# Editing a nanobody against a DUF4326 domain-containing protein

The target, a DUF4326 domain-containing protein: MCKVYNLKTDNIPPSAVYCGRGSRFGNPFKIGVDGTRKQVIERFKNEILPTLDVSELKGKDLVCFCKPLPCHCDAILEKANTPTLEI

The starting nanobody, numbered sequentially along its chain: EVQLVESGGGLVQPGRSLTLSCAASGFTVSDDVMGWYRQAPGKQRELVALISITFRFYADSVKGRFTISRDNAKNSIYLQMNSLRPEDTALYYCAKIDAAYYSPYYSEYPYWGQGTQVTVSS

Co-folded model of the target and the binder:
């Protein structure tokens, strides 16, 4: 099962894909500036993710700085591995 | 306290190479996520590369041309920049990514050095 790893604390598989801030999969909304953790994740899911091409991430583990806390990578993982992803 | 000193920048012709260095003090580079960022005039600072104990990341614009590395004995990280292009012209910053990344006020602004200028021009 694919999972989200923490870049700082976890032993990262070499095939994992970085999806944190600075990558094209990063969440541009900042906690404390653009909302709470929950709000910036919801904004990412609603405003960014629908048009983001995540097809290359199917079957891949992801890496960010957030786990064990919730983050946008949870939504990316779900979209990438949901059948029938069409542009 | 935490200090990061970048060096190795300069003016080079397209297609040439440079090696940037970052000497760290106040912490151990092998214990943290370190990175290189760059900022061109009039643009936002962008991530170039990250290094952790087991993982490296490169921005798409530099993959295959740039290599990040670490020398634990010198408490330093490096950026080997090959096949330089005019688009690589920027002020390059070494960064320490704070382990308190879960706090947006810390993780949005890692510790920075003063930067070293790289100019790629004929």
């Amino acid at each position: 099962m694919c999972k989200v790893y923490n870049l700082k604390t976890d032993n990262i598989p070499p095939s994992a894909v970085y999806c944190g801030r600075g990558s094209r999969f990063g969440n541009p909304f900042k906690i404390g500036v653009d909302g709470t953790r929950k709000q910036v994740i919801e904004r990412f899911k609603n405003e960014i993710l629908p048009t983001l091409d995540v097809s290359e991430l199917k079957g891949k583990d992801l890496v960010c700085f957030c786990k064990p806390l919730p983050c946008h990578c949870d939504a990316i993982l779900e979209k990438a591995n949901t059948p029938t992803l069409e542009i | 306290e935490v200090q990061l000193v970048e060096s190795g920048g300069g003016l080079v012709q397209p297609g040439r190479s440079l090696t940037l260095s970052c000497a760290a003090s106040g912490f151990t580079v092998s214990d943290d996520v370190m990175g290189w960022y760059r900022q061109a005039p009039g643009k936002q600072r962008e991530l170039v590369a990250l290094i952790s104990i087991t993982f490296r990341f490169y921005a798409d614009s530099v993959k295959g041309r740039f290599t990040i590395s670490r020398d634990n004995a010198k408490n330093s990280i490096y950026l080997q920049m090959n096949s330089l292009r005019p688009e690589d012209t920027a002020l390059y910053y070494c960064a320490k990514i704070d382990a308190a990344y879960y706090s947006p006020y810390y993780s949005e602004y890692p510790y920075w050095g003063q930067g070293t200028q790289v100019t790629v021009s004929s």

All structures and outcomes here come from computer prediction, not from experiment.

## 1. What do F55L, I97R, Y101M and E108M do?

The modelled interaction gets much weaker, so the starting design remains the reference, the best design so far. There, binder F55 packs against target L7, I12, A16, Y18 and V63, binder I97 and Y101 against target F65, and binder E108 forms a salt bridge with target R21. The variant cannot be placed reliably, leaving the cause unclear.

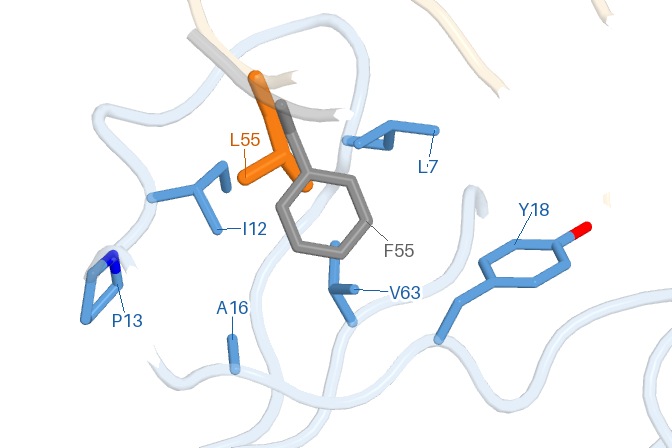
F55L beside target L7, I12 and Y18, with the old side chain gray, the new orange and target residues blue. Only one of the repeated predictions is pictured each time, with dashes for its possible hydrogen bonds; the description keeps to bonds found in a majority of the models.

## 2. How do T54S and S107D fare?

They strengthen the modelled interaction and are kept. Binder T54 hydrogen-bonds to the backbone of target I12; serine also reaches that of D10, perhaps because it is smaller. Binder D107 adds packing against target K30, so either edit could be responsible.

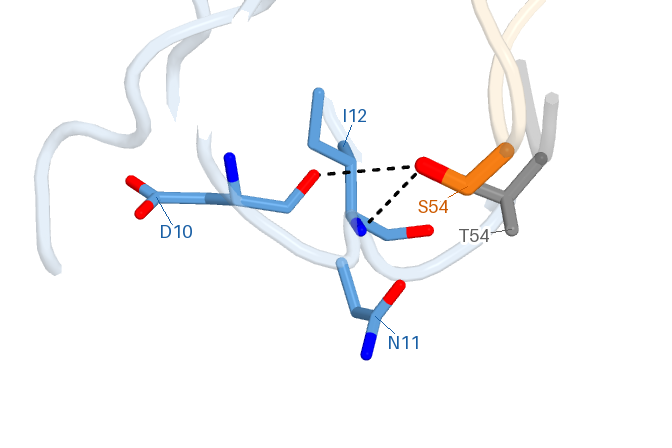
T54S beside target D10, N11 and I12.

## 3. What follows from D32N and P110Y?

The modelled interaction gets stronger, and both join the reference. Binder N32 gives up aspartate's salt bridge to target K8, while binder Y110 only grazes target R21. The gain may lie elsewhere: binder S103 and P104 now hydrogen-bond through their backbones to target R37, and binder D107 bonds to target I31's backbone.

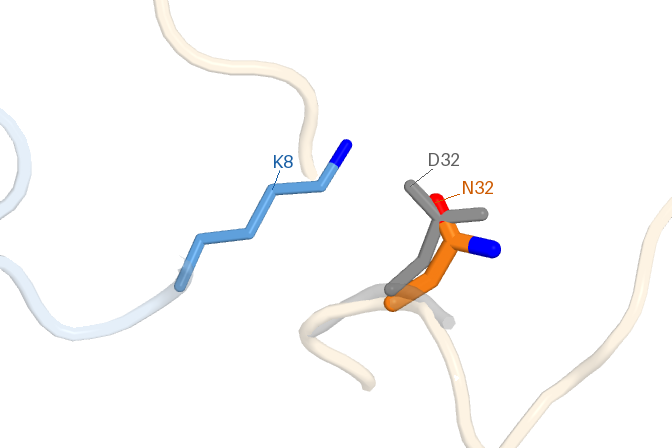
D32N beside target K8.

## 4. What about S54Y, Y101W, Y106L and Y110N?

This step greatly weakens the modelled interaction. Tyrosine may be too large for binder S54's place against the target backbone. The other three positions make only glancing contacts in the reference, and without a dependable pose the explanation stays tentative.

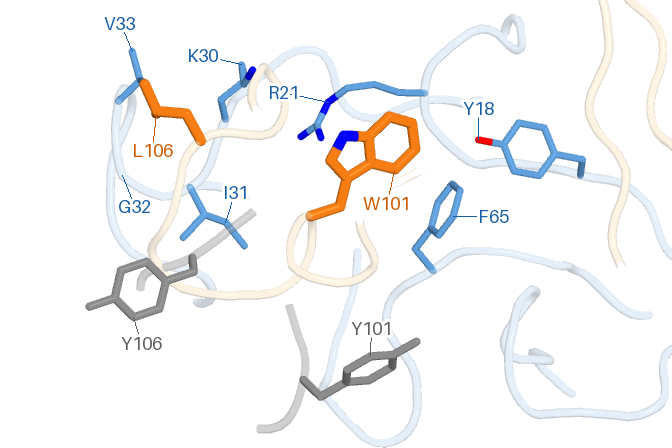
Y101W and Y106L, overlaid on the reference pose, with target R21, I31 and F65.

## 5. What do I97L, A99R, S103N and Y105D change?

A stronger modelled interaction makes this the new reference. Binder R99 keeps alanine's packing against target F65 and adds a hydrogen bond to its backbone, despite the nearby positive charge of target R37. That may outweigh binder L97's lighter contact with target F65, lost packing against target T36 and lost backbone bonds to R37.

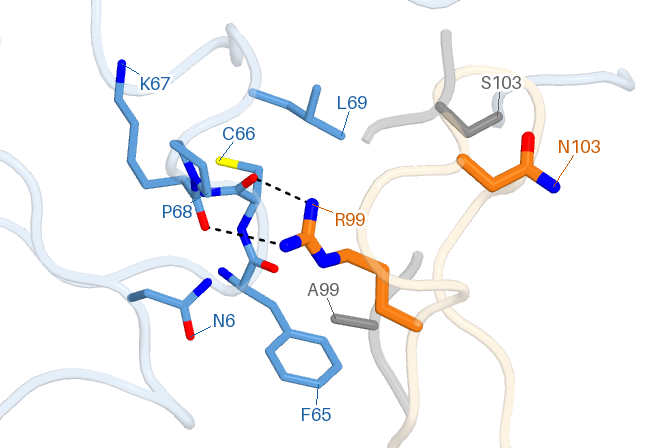
A99R and S103N with target F65, C66 and L69.

## 6. What happens with S54T and L97I?

The modelled interaction weakens, and neither reversal is kept. Binder I97 restores packing against target F65, and binder D98 gains a salt bridge to target K8. Threonine, however, loses the bond to target D10's backbone, which supports a preference for serine.

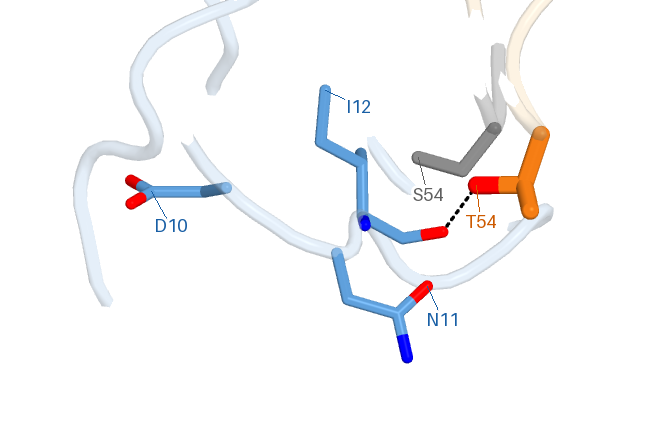
S54T beside target D10, N11 and I12.

## 7. Where do I53K, D98E, A100D and Y102S lead?

They give a stronger modelled interaction and carry forward. Binder E98 forms a salt bridge with target K8, which the shorter aspartate only brushes. The other edited residues make no lasting contact, but binder L97 settles against target F65, and binder Y101 gains hydrogen bonds to target N6 and F65's backbone. The binder's CDR3 loop may sit better overall.

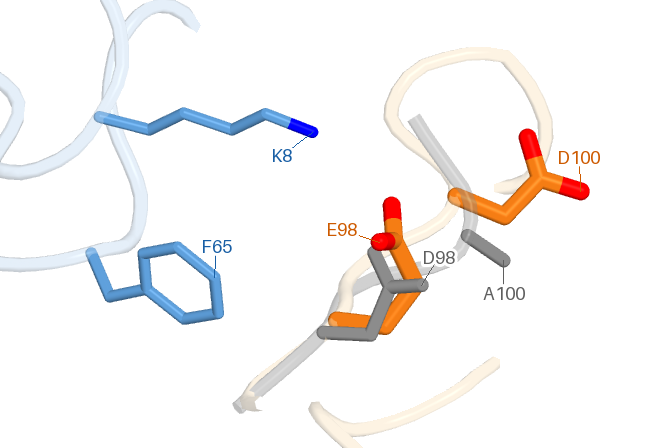
D98E and A100D with target K8 and F65.

## 8. How do S54A and F55S fare?

The modelled interaction becomes far weaker. Alanine lacks the hydroxyl that bonds to the backbone of target D10 and I12. Binder S55 only skims target I12, probably too small and polar to cover the largely hydrophobic patch that phenylalanine occupies.

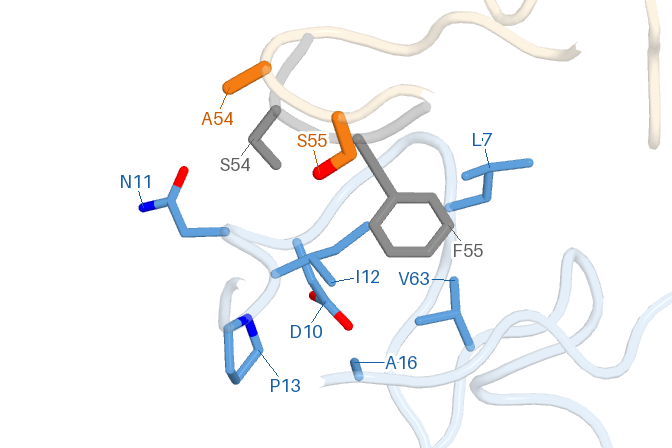
F55S and S54A with target L7, D10, I12 and V63.

## 9. What comes of N32S, V33M, S54T and F57I?

Together they sharply weaken the modelled interaction. Binder positions 32 and 33 lose touch with target K8, and binder T54 bonds to target D10 but no longer I12. Binder I57 trades target S23 for L7, while binder F55 loses target Y18. No single loss can be blamed.

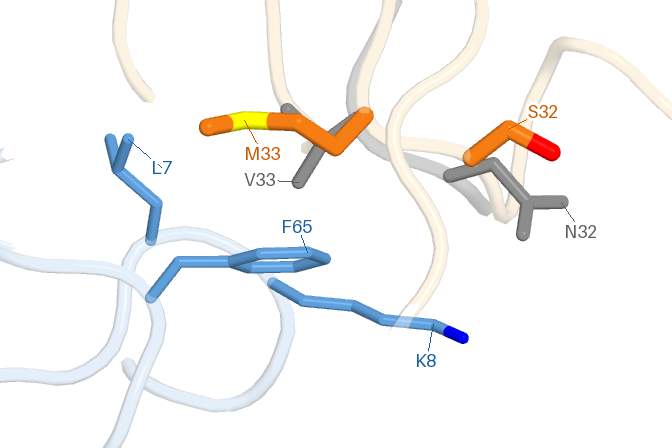
V33M and N32S with target L7, K8 and F65.

## 10. What do F55Y, F57I, R99I and Y106F do?

The modelled interaction is much weaker. The pose shifts: binder Y55 retains only target L7 and I12, perhaps because its hydroxyl suits the hydrophobic patch poorly. Binder positions 52, 54 and 99 lose their bonds to the target backbone. New contacts, from binder I57 to target L7 and binder F106 to target R37, C66 and L69, do not compensate.

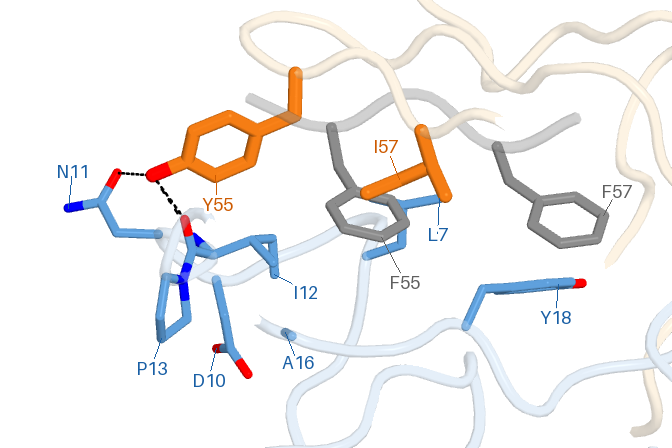
F55Y and F57I with target L7, I12 and Y18.

## 11. What about V33L, E98L, D105L and Y106W?

They leave the modelled interaction far weaker. In the reference, binder V33 nestles against target L7, K8 and F65, where leucine might crowd. Binder L98 cannot replace glutamate's salt bridge to target K8. No reliable pose emerges to check either idea.

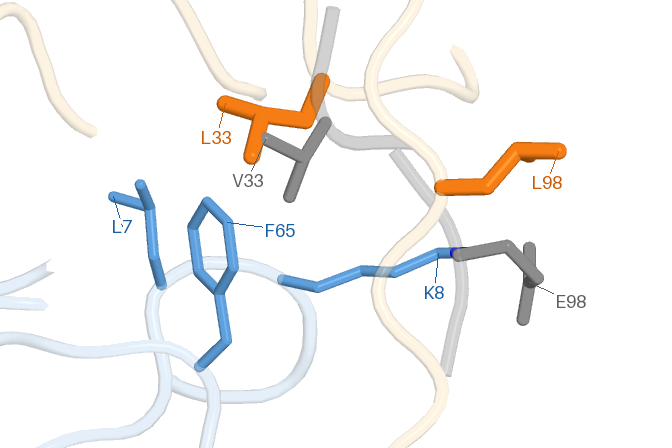
V33L and E98L with target L7, K8 and F65.

## 12. What follows from D31T, S54I, L97F and E108I?

The modelled interaction loses much of its strength. Binder F97 and I108 still lie against target F65, but the salt bridge from position 108 to target R21 disappears, as do binder S54's hydrogen bonds. Hydrophobic side chains seem poor substitutes for these polar links.

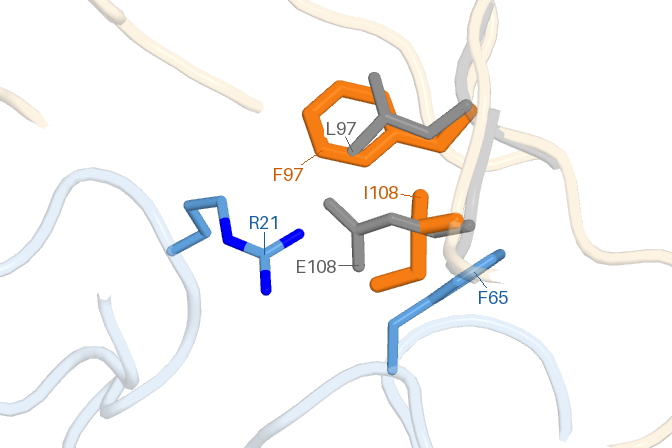
E108I and L97F with target R21 and F65.

## 13. What happens with S54A, E98D, R99G and D107Y?

A much weaker modelled interaction results. Binder D98 preserves the salt bridge to target K8, but binder A54 and G99 lose their hold on the target. Binder Y107 still packs against target I31, without aspartate's bond to that backbone or its salt bridge to target R21.

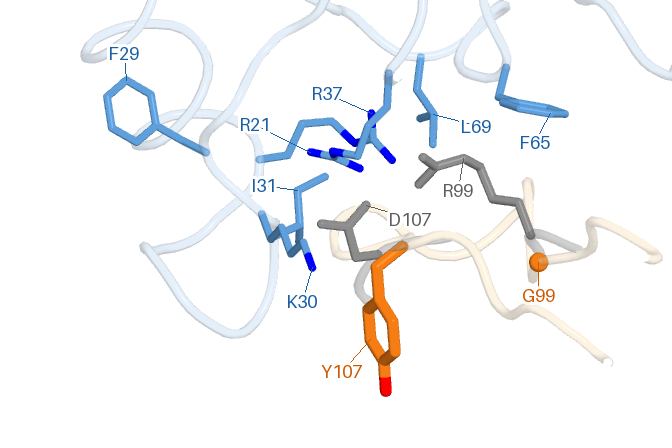
D107Y and R99G with target R21, I31 and F65.

## 14. How do R99E and E108P fare?

They weaken the modelled interaction greatly. Binder E99 removes the like-charge pairing with target R37 and bridges to target K8, yet loses arginine's bond to target F65's backbone. Proline forfeits the salt bridge to target R21. Better charge matching at one position apparently cannot cover these losses.

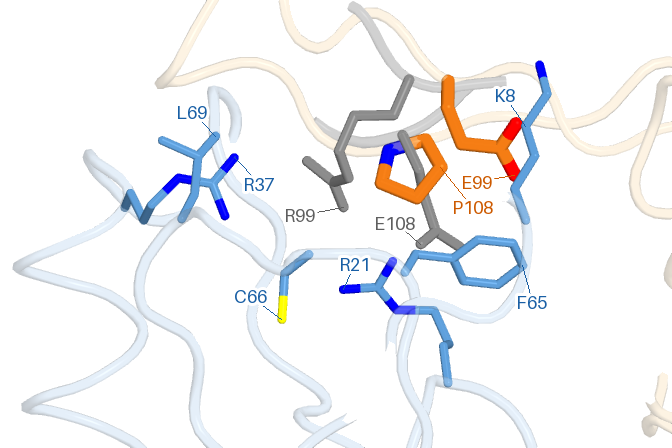
R99E and E108P with target K8, R21, R37 and F65.

## 15. What do N32Y, F55L, R99Q and Y101F change?

The modelled interaction gets far weaker. Binder L55 reaches only target L7 and V63, and binder Q99 loses the bond to target F65's backbone. Binder F101 still packs against target K67 and L69 but, lacking tyrosine's hydroxyl, bonds to neither N6 nor F65.

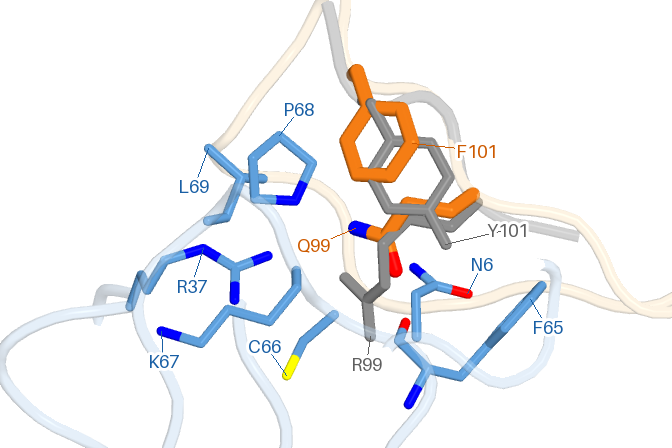
Y101F and R99Q with target N6, F65, K67 and L69.

## 16. Where do S52F, F55Y, F57L and R99D lead?

This step makes the modelled interaction much weaker. Binder F52 loses serine's bond to target L7's backbone, and neighbouring S54 loses its bonds too. Binder Y55 again covers only target L7 and I12, binder L57 loses target S23, and binder D99 scarcely reaches target F65.

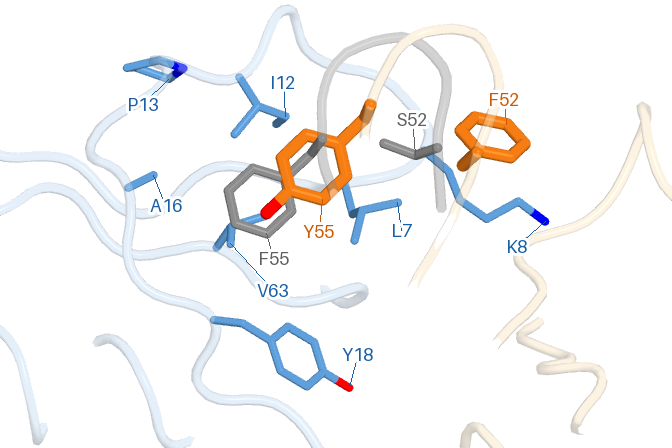
F55Y and S52F with target L7, K8 and I12.

## 17. What comes of S52M and D107V?

The modelled interaction gets weaker. Like phenylalanine, methionine at binder position 52 comes with lost bonds to target L7, D10 and I12, suggesting that bulk here displaces binder S54. Binder V107 keeps packing against target I31 but loses the polar links to it and R21.

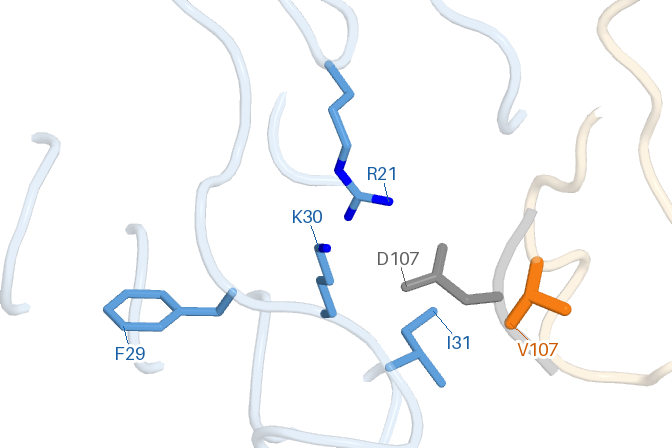
D107V with target R21, K30 and I31.

## 18. What about L50I, S54T, F57L and E108W?

The result is a far weaker modelled interaction. Binder W108 packs against target G20, R21 and F65 and bonds to R21 through its backbone, but sacrifices the salt bridge. Binder T54 makes neither of serine's hydrogen bonds. Binder I50 gains target L7, while binder L57 loses target S23.

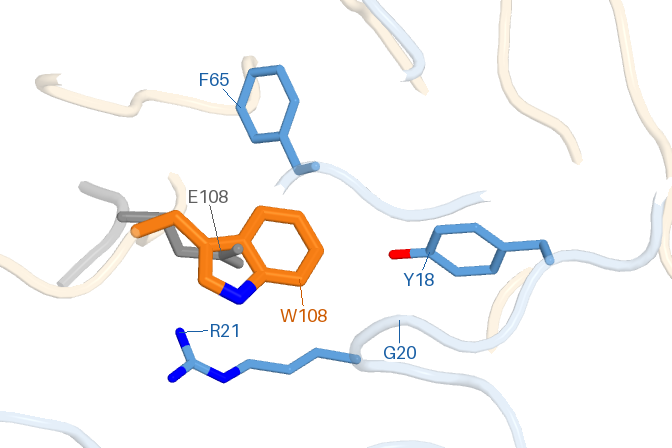
E108W with target G20, R21 and F65.

## 19. What do P104D and E108W do?

They weaken the modelled interaction. Tryptophan again exchanges the salt bridge to target R21 for packing. Binder D104 forms no salt bridge with target R37, and loses proline's backbone bond to it and packing against target L69. Proline's rigidity may help shape this loop.

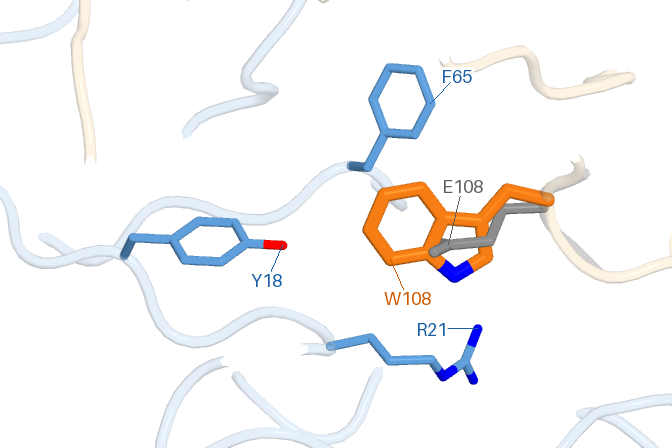
E108W with target Y18, R21 and F65.

## The final design and what the target wants

The best design overall is the reference from step 7, which also carries the edits of steps 2, 3 and 5: EVQLVESGGGLVQPGRSLTLSCAASGFTVSDNVMGWYRQAPGKQRELVALISKSFRFYADSVKGRFTISRDNAKNSIYLQMNSLRPEDTALYYCAKLERDYSNPDYDEYYYWGQGTQVTVSS

Its modelled interaction is much stronger than the starting design's, with moderate confidence in the predicted interface.

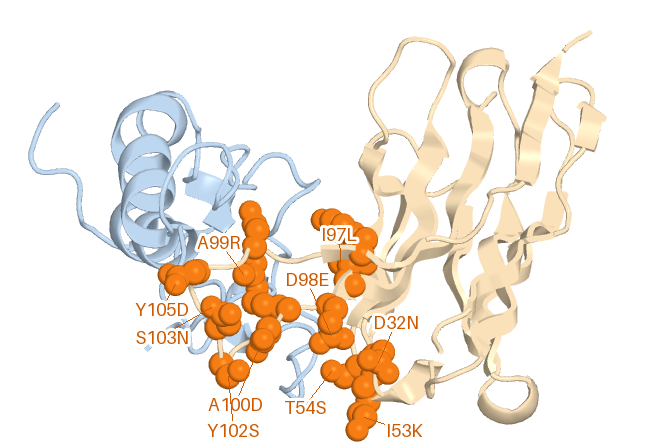
The final complex, with the target pale blue, the binder pale orange and side chains that differ from the start as orange spheres.

Because edits always come in groups, the preferences at individual positions are inferences.

In the binder's CDR2, the predictions favor phenylalanine at 55, covering target L7, I12, A16, Y18 and V63, and at 57, against target Y18 and S23. Small hydroxyl-bearing serines at 52 and 54 bond to the target backbone. In CDR1, a compact valine at 33 fits against target L7, K8 and F65.

In CDR3, they favor acidic side chains at 98, facing target K8, and at 107 and 108, facing target R21. Binder R99 and Y101 donate hydrogen bonds to target F65's backbone, while binder P104 meets target R37 and L69.

The predictions disfavor bulk at binder positions 52 and 54, smaller or more polar residues at 55, replacing binder R99, and trading salt bridges for hydrophobic packing.